# Fitting a nanobody to the surface of MfpA

A protein surface that mixes oily side chains, charged groups and exposed backbone poses a chemical problem. A binder gains by covering the oily parts, but each polar group it strips of water needs a new partner. The site considered here, on the pentapeptide repeat protein MfpA from Pedobacter sp., has this mixed character.

Target sequence: MNSNYVADKSFEKTDFRTIGLPSGEYEACRFTDCDFSECDFSNFSFTDCEFVDSNLSLVKLIYTGFRDVRFTCCKMMGLHFDQCNDFGLSFSFDKCVLDQSVFFRKKLKKIIFKNCQLK

Starting nanobody: QVQLQESGGGLVQPGGSLRLSCAASGSISSLGAMGWYRQPPGKQREWVATIFSNGVIFYADSVKGRFAISRDNAKNTVYLQMNDLKPEDTAVYYCNASRRDDGSWGQGTQVTVSS

Folding the sequences together gives this model.
């Protein structure tokens, strides 16, 4: 199993389109001004993480865990949040572009969006 | 813009070692990530290892335990120590510097593992 565990780290100004973020568990990590567009987060776990000023458009989210994750000023177009691992799912969005993204049908009313663009 | 130059490649017998260097024309302390890729004969370029400015290191499964990436910010250089080399490690090795708006690649250095 090639699972990595990364805790309490900040990643800044990194273009992950070329190298990808390695698969694993990320706890209390902050990603600022990073480009993850079209990356594959399948089976990743993020707990108590924050994404700021980052591009996550078209990232694959198959069975991706999000627990206490915050997205601020992120470009998040075309994401399939309905494919996430729903165990303990907790996230929020502030000032994000979420066009063409899909959410859990029954949980849509419980997700908090502040100053976001949705189509 | 950071310019990169790889060195340290060569011909080595199986089980041998080589140390690759990637010298940068400017400071690497502000770069988000630096890494190594390789292109085996007739194959696509594949990822080998990445070292992040925050000290986090990742390796491809095929090289874990045999290769070690490191950086020396004072010399603006990233290294790849390659031990227990195998014929399948034969490739052109490329250095990459990642930052949001200015990703850079080196010229490549040939590593040949042959008896």
């Amino acid at each position: 199993m090639n699972s990595n565990y990364v805790a309490d780290k900040s990643f800044e100004k990194t273009d992950f389109r070329t190298i990808g973020l390695p698969s694993g568990e990320y706890e209390a990590c902050r990603f600022t001004d990073c480009d993850f567009s079209e990356c594959d987060f399948s089976n990743f776990s993020f707990t108590d993480c924050e994404f700021v000023d980052s591009n996550l458009s078209l990232v694959k989210l198959i069975y991706t865990g999000f627990r206490d994750v915050r997205f601020t000023c992120c470009k998040m177009m075309g994401l399939h949040f309905d494919q996430c691992n729903d165990f303990g799912l907790s996230f929020s969005f502030d000032k994000c572009v979420l066009d063409q993204s899909v959410f859990f049908r029954k949980k849509l009313k419980k997700i908090i969006f502040k100053n976001c663009q949705l189509k | 813009q950071v310019q990169l130059q790889e060195s340290g490649g060569g011909l080595v017998q199986p089980g041998g070692s080589l140390r690759l260097s990637c010298a940068a024309s400017g400071s690497i302390s502000s770069l988000g990530a630096m890494g190594w890729y390789r292109q085996p004969p007739g194959k696509q370029r594949e990822w080998v290892a990445t070292i992040f400015s925050n000290g986090v290191i990742f390796y491809a499964d095929s090289v874990k335990g045999r290769f070690a990436i490191s950086r020396d910010n004072a010399k603006n250089t990233v290294y790849l120590q390659m031990n227990d080399l195998k014929p399948e490690d034969t490739a052109v090795y490329y250095c990459n510097a990642s930052r949001r708006d200015d990703g850079s690649w080196g010229q490549g250095t040939q590593v040949t593992v042959s008896s």

Every structure and outcome below is computed, and nothing about binding has been measured. Residues are numbered sequentially along each chain, without an antibody numbering scheme.

The nanobody has three binding loops, CDR1, CDR2 and CDR3. Each step makes one or two substitutions in the working design, which is the best design so far.

## CDR3 and the target's charged residues

Problem 1. The binder's R100 forms a salt bridge with target D33 and a backbone-to-backbone hydrogen bond with target K13. What does R100Y do?

Solution. The substitution is predicted to be harmless but brings no gain, so the working design keeps R100. Y100 makes no steady contact, which suggests that the arginine's interactions are dispensable at this stage.

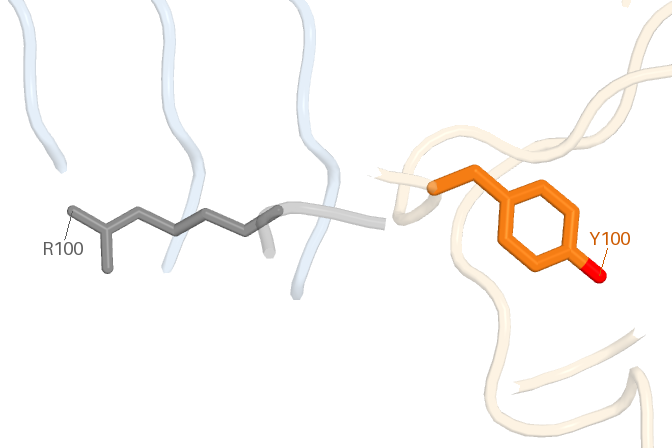
R100Y, with the old binder laid onto the new pose, the old side chain gray and the new one orange; target residues, blue in close-ups, are too distant to appear here. These views use one predicted model apiece and draw its polar contacts as dashes; the text counts only contacts that most of the models share.

## The hydrophobic patch

Problem 2. In CDR2, F52 rests against target F11, F16 and I19, while F58 covers target N4, V6 and P22. How does F52Y/F58Y fare?

Solution. The pair is predicted to be very harmful and is discarded. The nanobody can no longer be placed reliably. Burying a hydroxyl among nonpolar groups may be costly, though either tyrosine could be responsible.

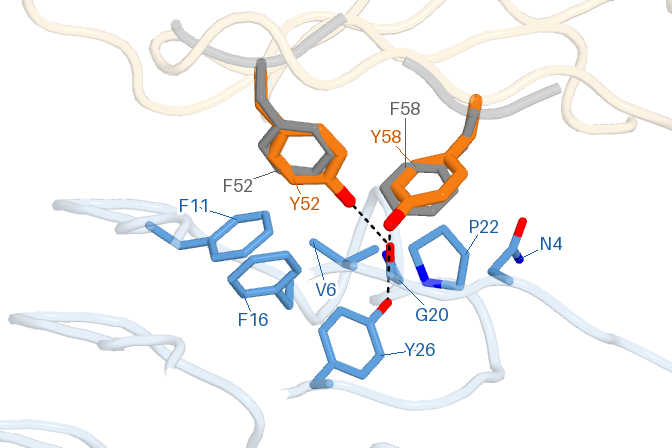
F52Y/F58Y, with target residues including V6, F11, F16 and P22.

Problem 3. F52N/S98G changes the ring lying on target F11, F16 and I19, along with a CDR3 serine that hydrogen-bonds to the backbone of target D15. What follows?

Solution. Severe harm is predicted, and both old residues stay. No dependable binding position emerges. Asparagine offers little hydrophobic surface and glycine has no hydroxyl, so both changes plausibly contribute.

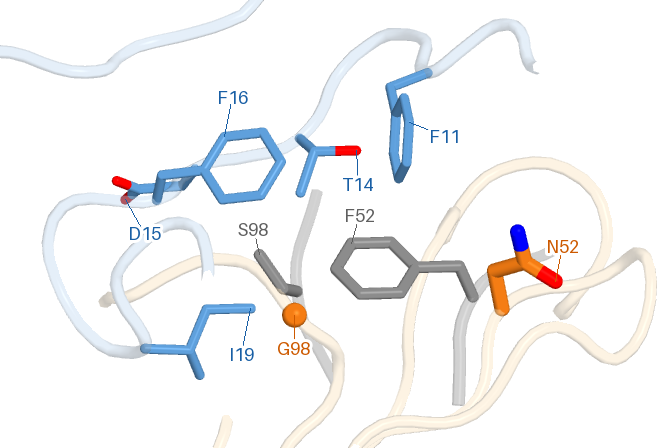
F52N/S98G laid onto the earlier design's pose, with target F11, T14, D15, F16 and I19.

Problem 4. The binder's A33, in CDR1, just grazes target T14 and I19. What happens with the larger side chain of A33L?

Solution. This step is predicted to be harmful, so alanine remains. The arrangement of the complex becomes uncertain, perhaps because leucine needs more room than this spot offers.

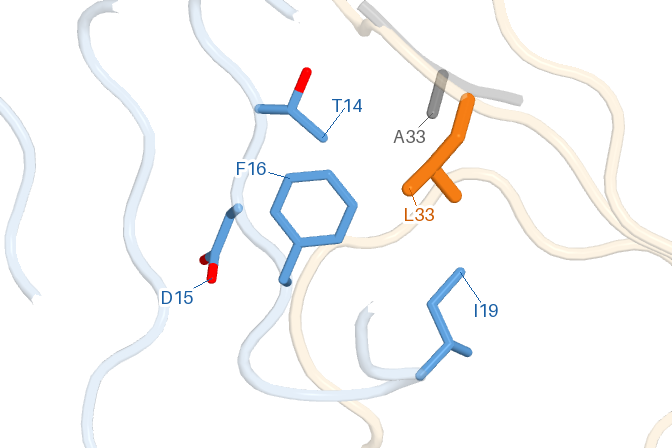
A33L, with target T14, D15, F16 and I19.

## The loops along the target's backbone

Problem 5. Neither D102 nor G103 in CDR3 has a lasting contact with the target. Does D102S/G103S matter?

Solution. The pair is predicted to be helpful and enters the working design. Both serines brush target D15, and S103 also brushes target T18. Nearby, the binder's R99 gains a backbone-to-backbone hydrogen bond with target D15, while R100 gains a hydrogen bond to the backbone of target D33 and a salt bridge with target D35. Removing a negative charge may let the loop settle against this acidic surface, although the two substitutions are not tested separately.

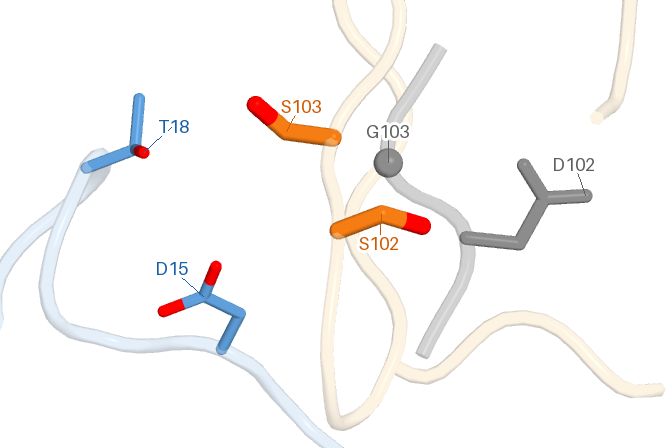
D102S/G103S, with target D15 and T18.

Problem 6. The binder's G32 lightly touches target E12, K13 and T14, and its S103 skims target D15 and T18. What comes of G32S/S103R?

Solution. The prediction is essentially unchanged, and the pair is not adopted. S32 hydrogen-bonds to the backbone of target K13 and leans on T14, and R103 lies against target T18. However, the binder's S98 and R99 lose their bonds to target D15, so gains and losses may cancel.

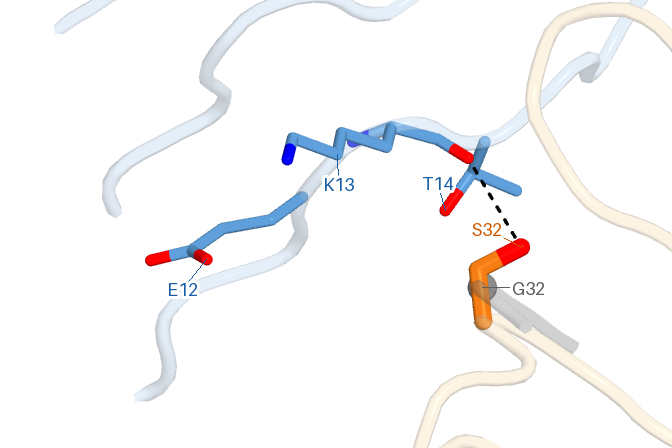
G32S, with target E12, K13 and T14.

Problem 7. The binder's S98 and R99 both hydrogen-bond to the backbone of target D15, and S98 also sits against target I19. How does the design respond to S98K/R99L?

Solution. It fares far worse in the prediction, leaving the working design as it is. With no trustworthy placement to inspect, one possibility is that lysine is too long for the serine's space, though leucine may share the blame.

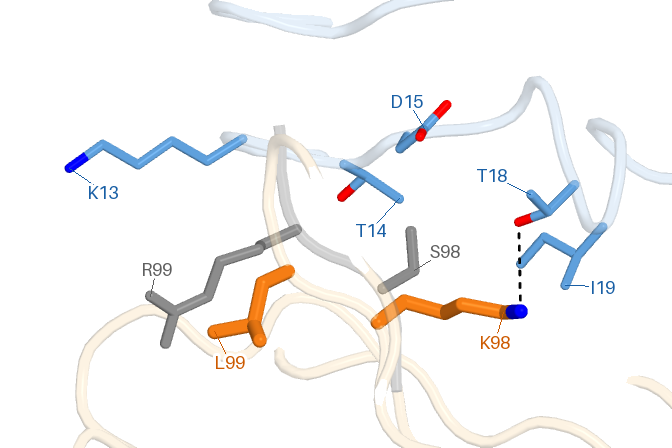
S98K/R99L, with target K13, T14, D15, T18 and I19.

## CDR2 on the target's strand and hydrophobic patch

Problem 8. The binder's N54 lies against target S10 and hydrogen-bonds to its backbone, while D101 in CDR3 has marginal contact with target R17. What is the effect of N54V/D101E?

Solution. These substitutions are predicted to be strongly harmful and are dropped. The complex has no well-defined geometry. Valine's side chain cannot hydrogen-bond, which could explain the result, but the longer glutamate may matter too.

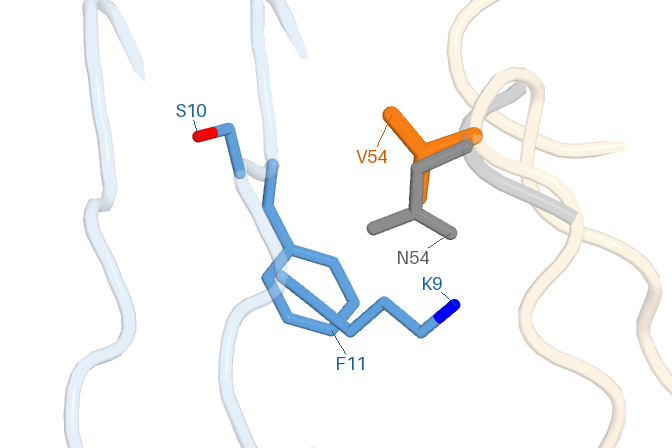
N54V, with target K9, S10 and F11.

Problem 9. The binder's S53 makes no consistent contact, and its neighbour N54 bonds to the backbone of target S10. What about S53N/N54T?

Solution. This pair is predicted to be helpful and is carried forward. T54 keeps the hydrogen bond and rests against target S10 and E12, while N53 just reaches E12. The binder's G32 gains a backbone-to-backbone bond with target K13, and its F58 now meets target F11. Threonine resembles valine in shape but has a hydroxyl, which may suit this strand, though N53 could also contribute.

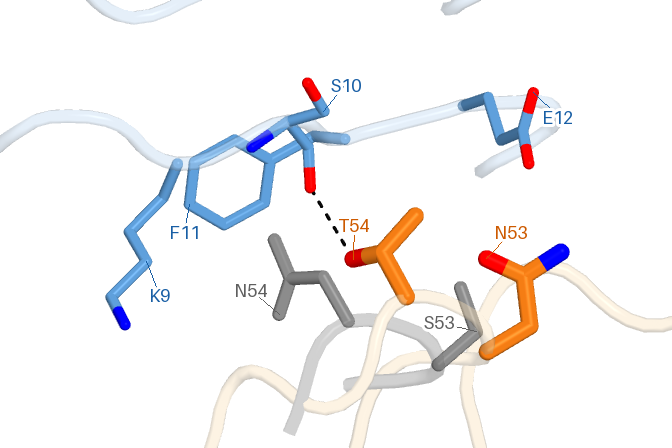
S53N/N54T, with target K9, S10, F11 and E12.

Problem 10. The binder's F52 covers target F11, F16 and I19, and its V56 contacts target K9 and F11. F52V/V56Y removes a ring at one position and adds one at the other. How does the exchange go?

Solution. It is predicted to be very harmful and is rejected. No convincing complex forms in the computation. Valine may leave a gap over the patch, tyrosine may crowd the strand, or both.

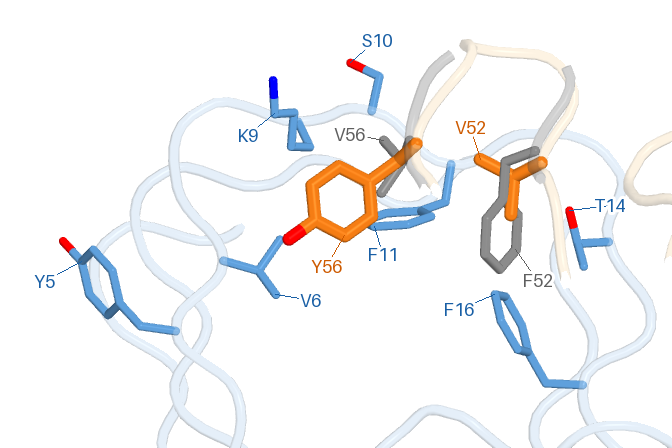
F52V/V56Y, with target residues including K9, F11, T14 and F16.

Problem 11. F52V/D101N alters the same ring over target F11, F16 and I19, plus the binder's D101, whose backbone now hydrogen-bonds to target R17. What results?

Solution. A large loss is predicted, the nanobody's placement is unreliable, and neither substitution is kept. F52V is common to this step and the previous one, which casts suspicion on it without isolating it.

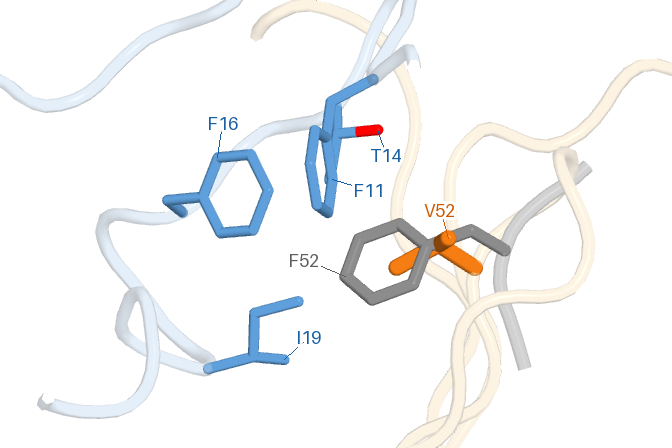
F52V, with target F11, T14, F16 and I19.

Problem 12. The binder's S103 now touches and hydrogen-bonds to target T18, while F52 still lies on the hydrophobic patch. What does F52L/S103L do?

Solution. The leucines are predicted to be highly harmful and are set aside. The binding mode is again unresolved. Hydrophobicity alone may not replace a flat aromatic ring, although removing the serine hydroxyl is another possible cause.

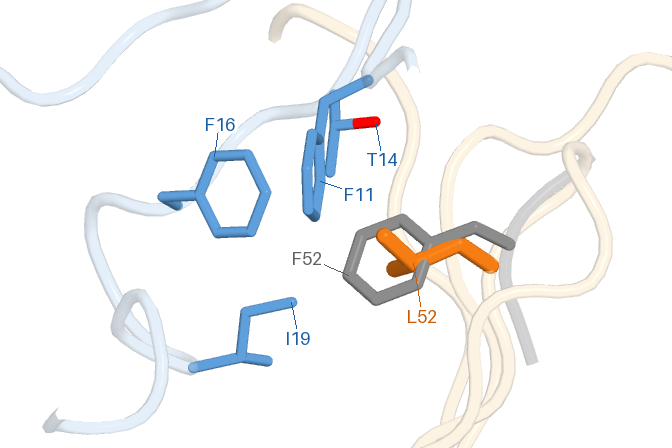
F52L, with target F11, T14, F16 and I19.

## CDR1 and CDR3 at the polar rim

Problem 13. L31 in CDR1 has no persistent contact with the target. What is the effect of swapping it for its isomer with L31I?

Solution. The substitution is predicted to be helpful and joins the working design. I31 only grazes target K13, but the backbone of the binder's S29 gains a hydrogen bond to K13, and its N53 now touches and hydrogen-bonds to target E12. In exchange, R100 loses its packing against target K13 and its bond to the D33 backbone, and S103 loses its bond to target T18. The benefit seems indirect, perhaps because branching nearer the backbone reshapes CDR1.

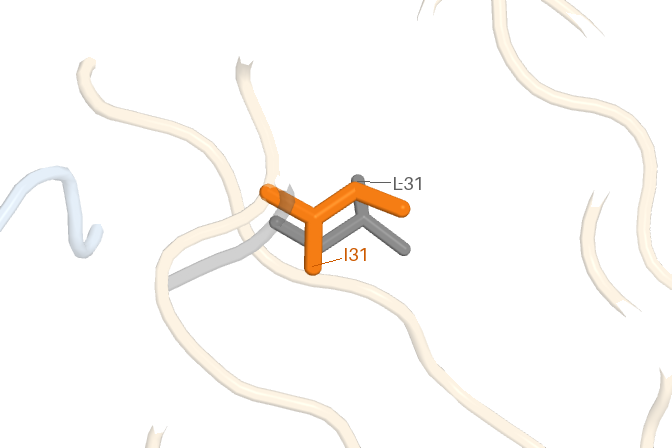
L31I, with no target residue near enough to be drawn.

Problem 14. The binder's R99 and D101 use their backbones to bond with target D15 and R17 respectively, and D101 sits near the like charge of target D35. How does R99Q/D101S fare?

Solution. It is predicted to be harmless, with no advantage, so the working design stands. Both backbone bonds survive, and the binder's S103 regains its bond to target T18. Contacts made through the backbone probably explain the tolerance, and removing the like charge brings no evident reward in this pair.

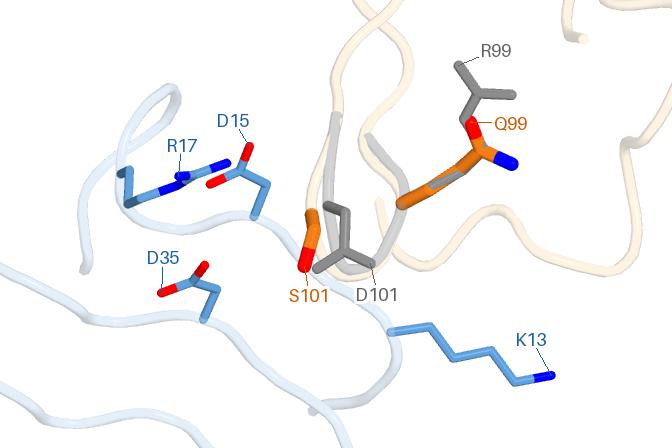
R99Q/D101S, with target K13, D15, R17 and D35.

Problem 15. The binder's R100 lies against target D33 and C34, forms a salt bridge with D33, and bonds to the backbones of target K13 and D53. Its neighbour D101 bonds to target R17. What follows from R100L/D101E?

Solution. The pair is predicted to be very harmful and is not retained. L100 touches target K13, D33, C34 and D35 without the polar bonds, and E101 has no stable contact. The binder's S29 and G32 also lose their bonds to target K13, as does N53 to target E12. Since R100Y is tolerated in step 1, either arginine matters more in this design or the particular replacements disturb the loop.

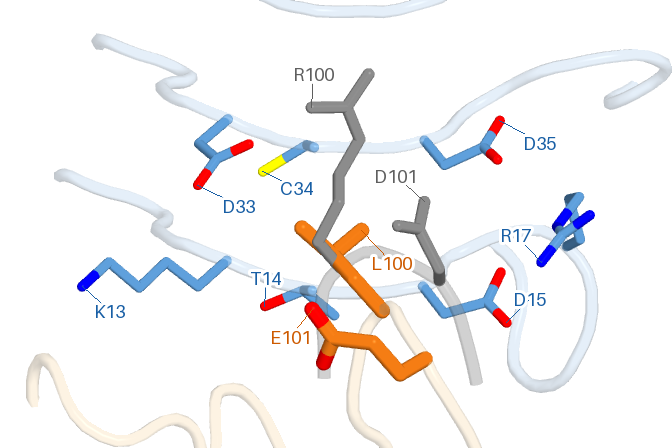
R100L/D101E, with target residues including K13, R17, D33 and D35.

## The CDR2 rings and neighbouring CDR1

Problem 16. The binder's F58 spans target V6, F11 and P22, and its R99 pairs backbones with target D15. What does F58M/R99S change?

Solution. The step is predicted to be harmful, so it is discarded. S99 keeps the backbone bond, while M58 holds target F11 and P22 but misses V6. The binder's Y37 and W105 gain contacts with target I19 and T18 respectively, yet S29 loses its bond to target K13 and F52 leaves target T14. Flexible methionine may cover this surface less well than a ring.

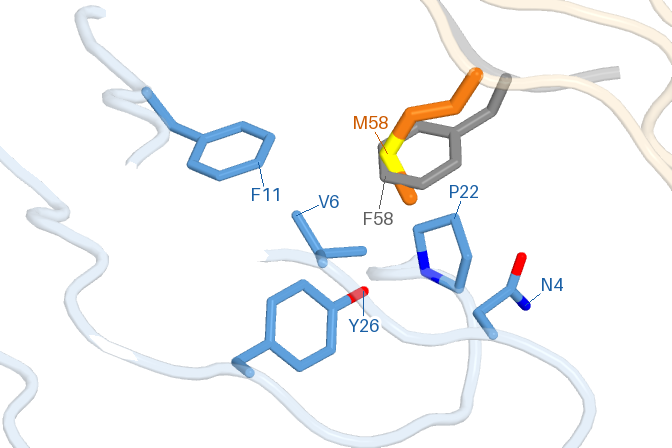
F58M, with target N4, V6, F11, P22 and Y26.

Problem 17. In the working design, F52 contacts target F11, T14, F16 and I19, and R99 bonds to the backbone of target D15. How does F52Y/R99Y turn out?

Solution. The predicted harm is large, and the pair is rejected. Y52 retains its target partners except T14, Y99 keeps the backbone bond, and the binder's T54 slips off target E12. These modest changes do not explain so large a drop, though a buried hydroxyl on Y52 would also fit step 2.

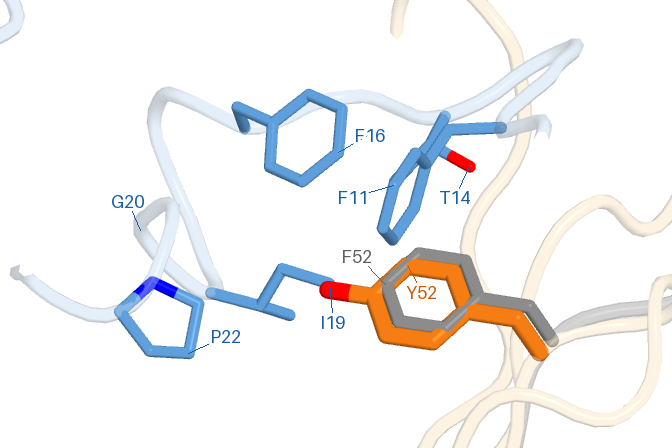
F52Y, with target residues including F11, T14, F16 and I19.

Problem 18. The binder's I31 is in slight contact with target K13, and its F58 covers target V6, F11 and P22. What happens with I31P/F58W?

Solution. This combination is predicted to be severely harmful and is left behind. P31 has no steady contact, while W58 hydrogen-bonds to target N4 and meets V6, F11, P22 and Y26, but the nanobody now sits differently. Proline may distort CDR1, or the bulky tryptophan may force the shift. Richer contacts at one residue need not mean a better interface.

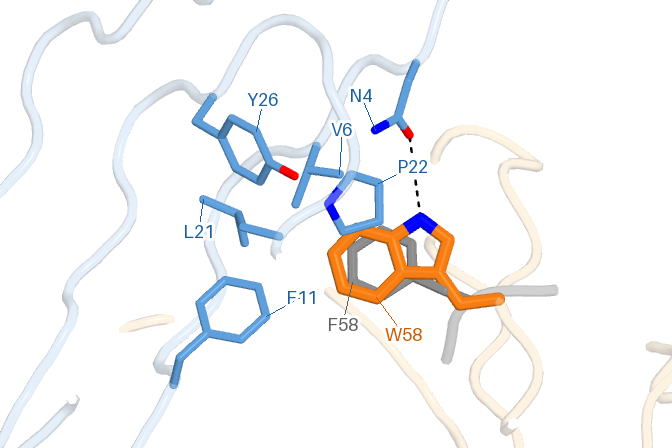
F58W, with target N4, V6, F11, L21, P22 and Y26.

Problem 19. The binder's G32 pairs backbones with target K13, and its A33 lightly touches target T14 and I19. What does G32Q/A33V do?

Solution. It is predicted to be very harmful, and the working design is unchanged. Q32 and the binder's R100 press against target K13, and V33 against target I19. However, binder positions 29 and 32 lose their bonds to K13, N53 loses its bond to target E12, and F52 leaves target T14. Added bulk probably displaces the loop, consistent with A33L and with the tolerance of the smaller S32.

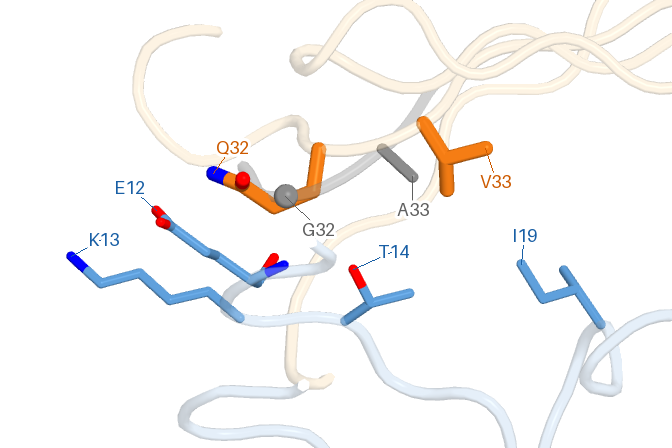
G32Q/A33V, with target E12, K13, T14 and I19.

## The whole interface

The best design overall is the one from step 13, carrying L31I/S53N/N54T/D102S/G103S. It is predicted to be far better than the start, although confidence in its modelled interface is only moderate.

Final nanobody: QVQLQESGGGLVQPGGSLRLSCAASGSISSIGAMGWYRQPPGKQREWVATIFNTGVIFYADSVKGRFAISRDNAKNTVYLQMNDLKPEDTAVYYCNASRRDSSSWGQGTQVTVSS

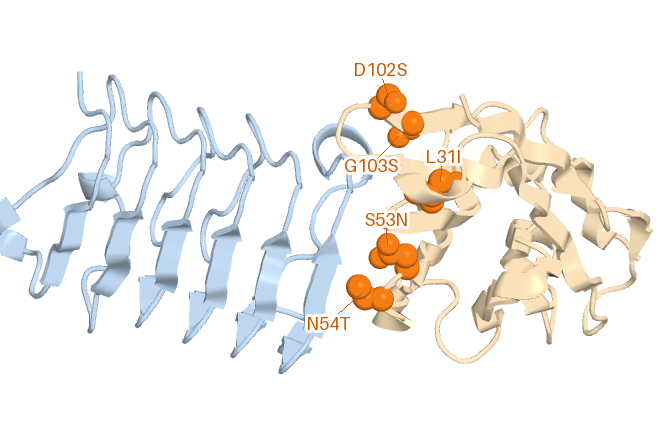
The final complex, with the target pale blue, the binder pale orange and the side chains that differ from the start as orange spheres.

The predictions favor a hydrophobic centre in CDR2: F52 over target F11, T14, F16 and I19, V56 beside target K9 and F11, and F58 over target V6, F11 and P22. Every replacement of either phenylalanine fares worse, though always alongside another substitution. Next to this centre, they favor compact polar side chains, with N53 bonding to target E12 and T54 to the backbone of target S10.

In CDR1 they favor isoleucine at 31 and small residues at 32 and 33, allowing backbone bonds to target K13. In CDR3 they favor S98 against the backbone of target D15 and serines at 102 and 103. R100 suits the acidic target D33, though tyrosine does as well in the starting design, and binder positions 99 and 101 accept glutamine and serine.

With paired substitutions leaving individual blame uncertain, the predictions argue against shrinking, enlarging or adding polarity to the CDR2 rings, placing bulk at binder positions 32, 33, 56 or 98, and introducing proline at 31, valine at 54, leucine at 100 or glutamate at 101.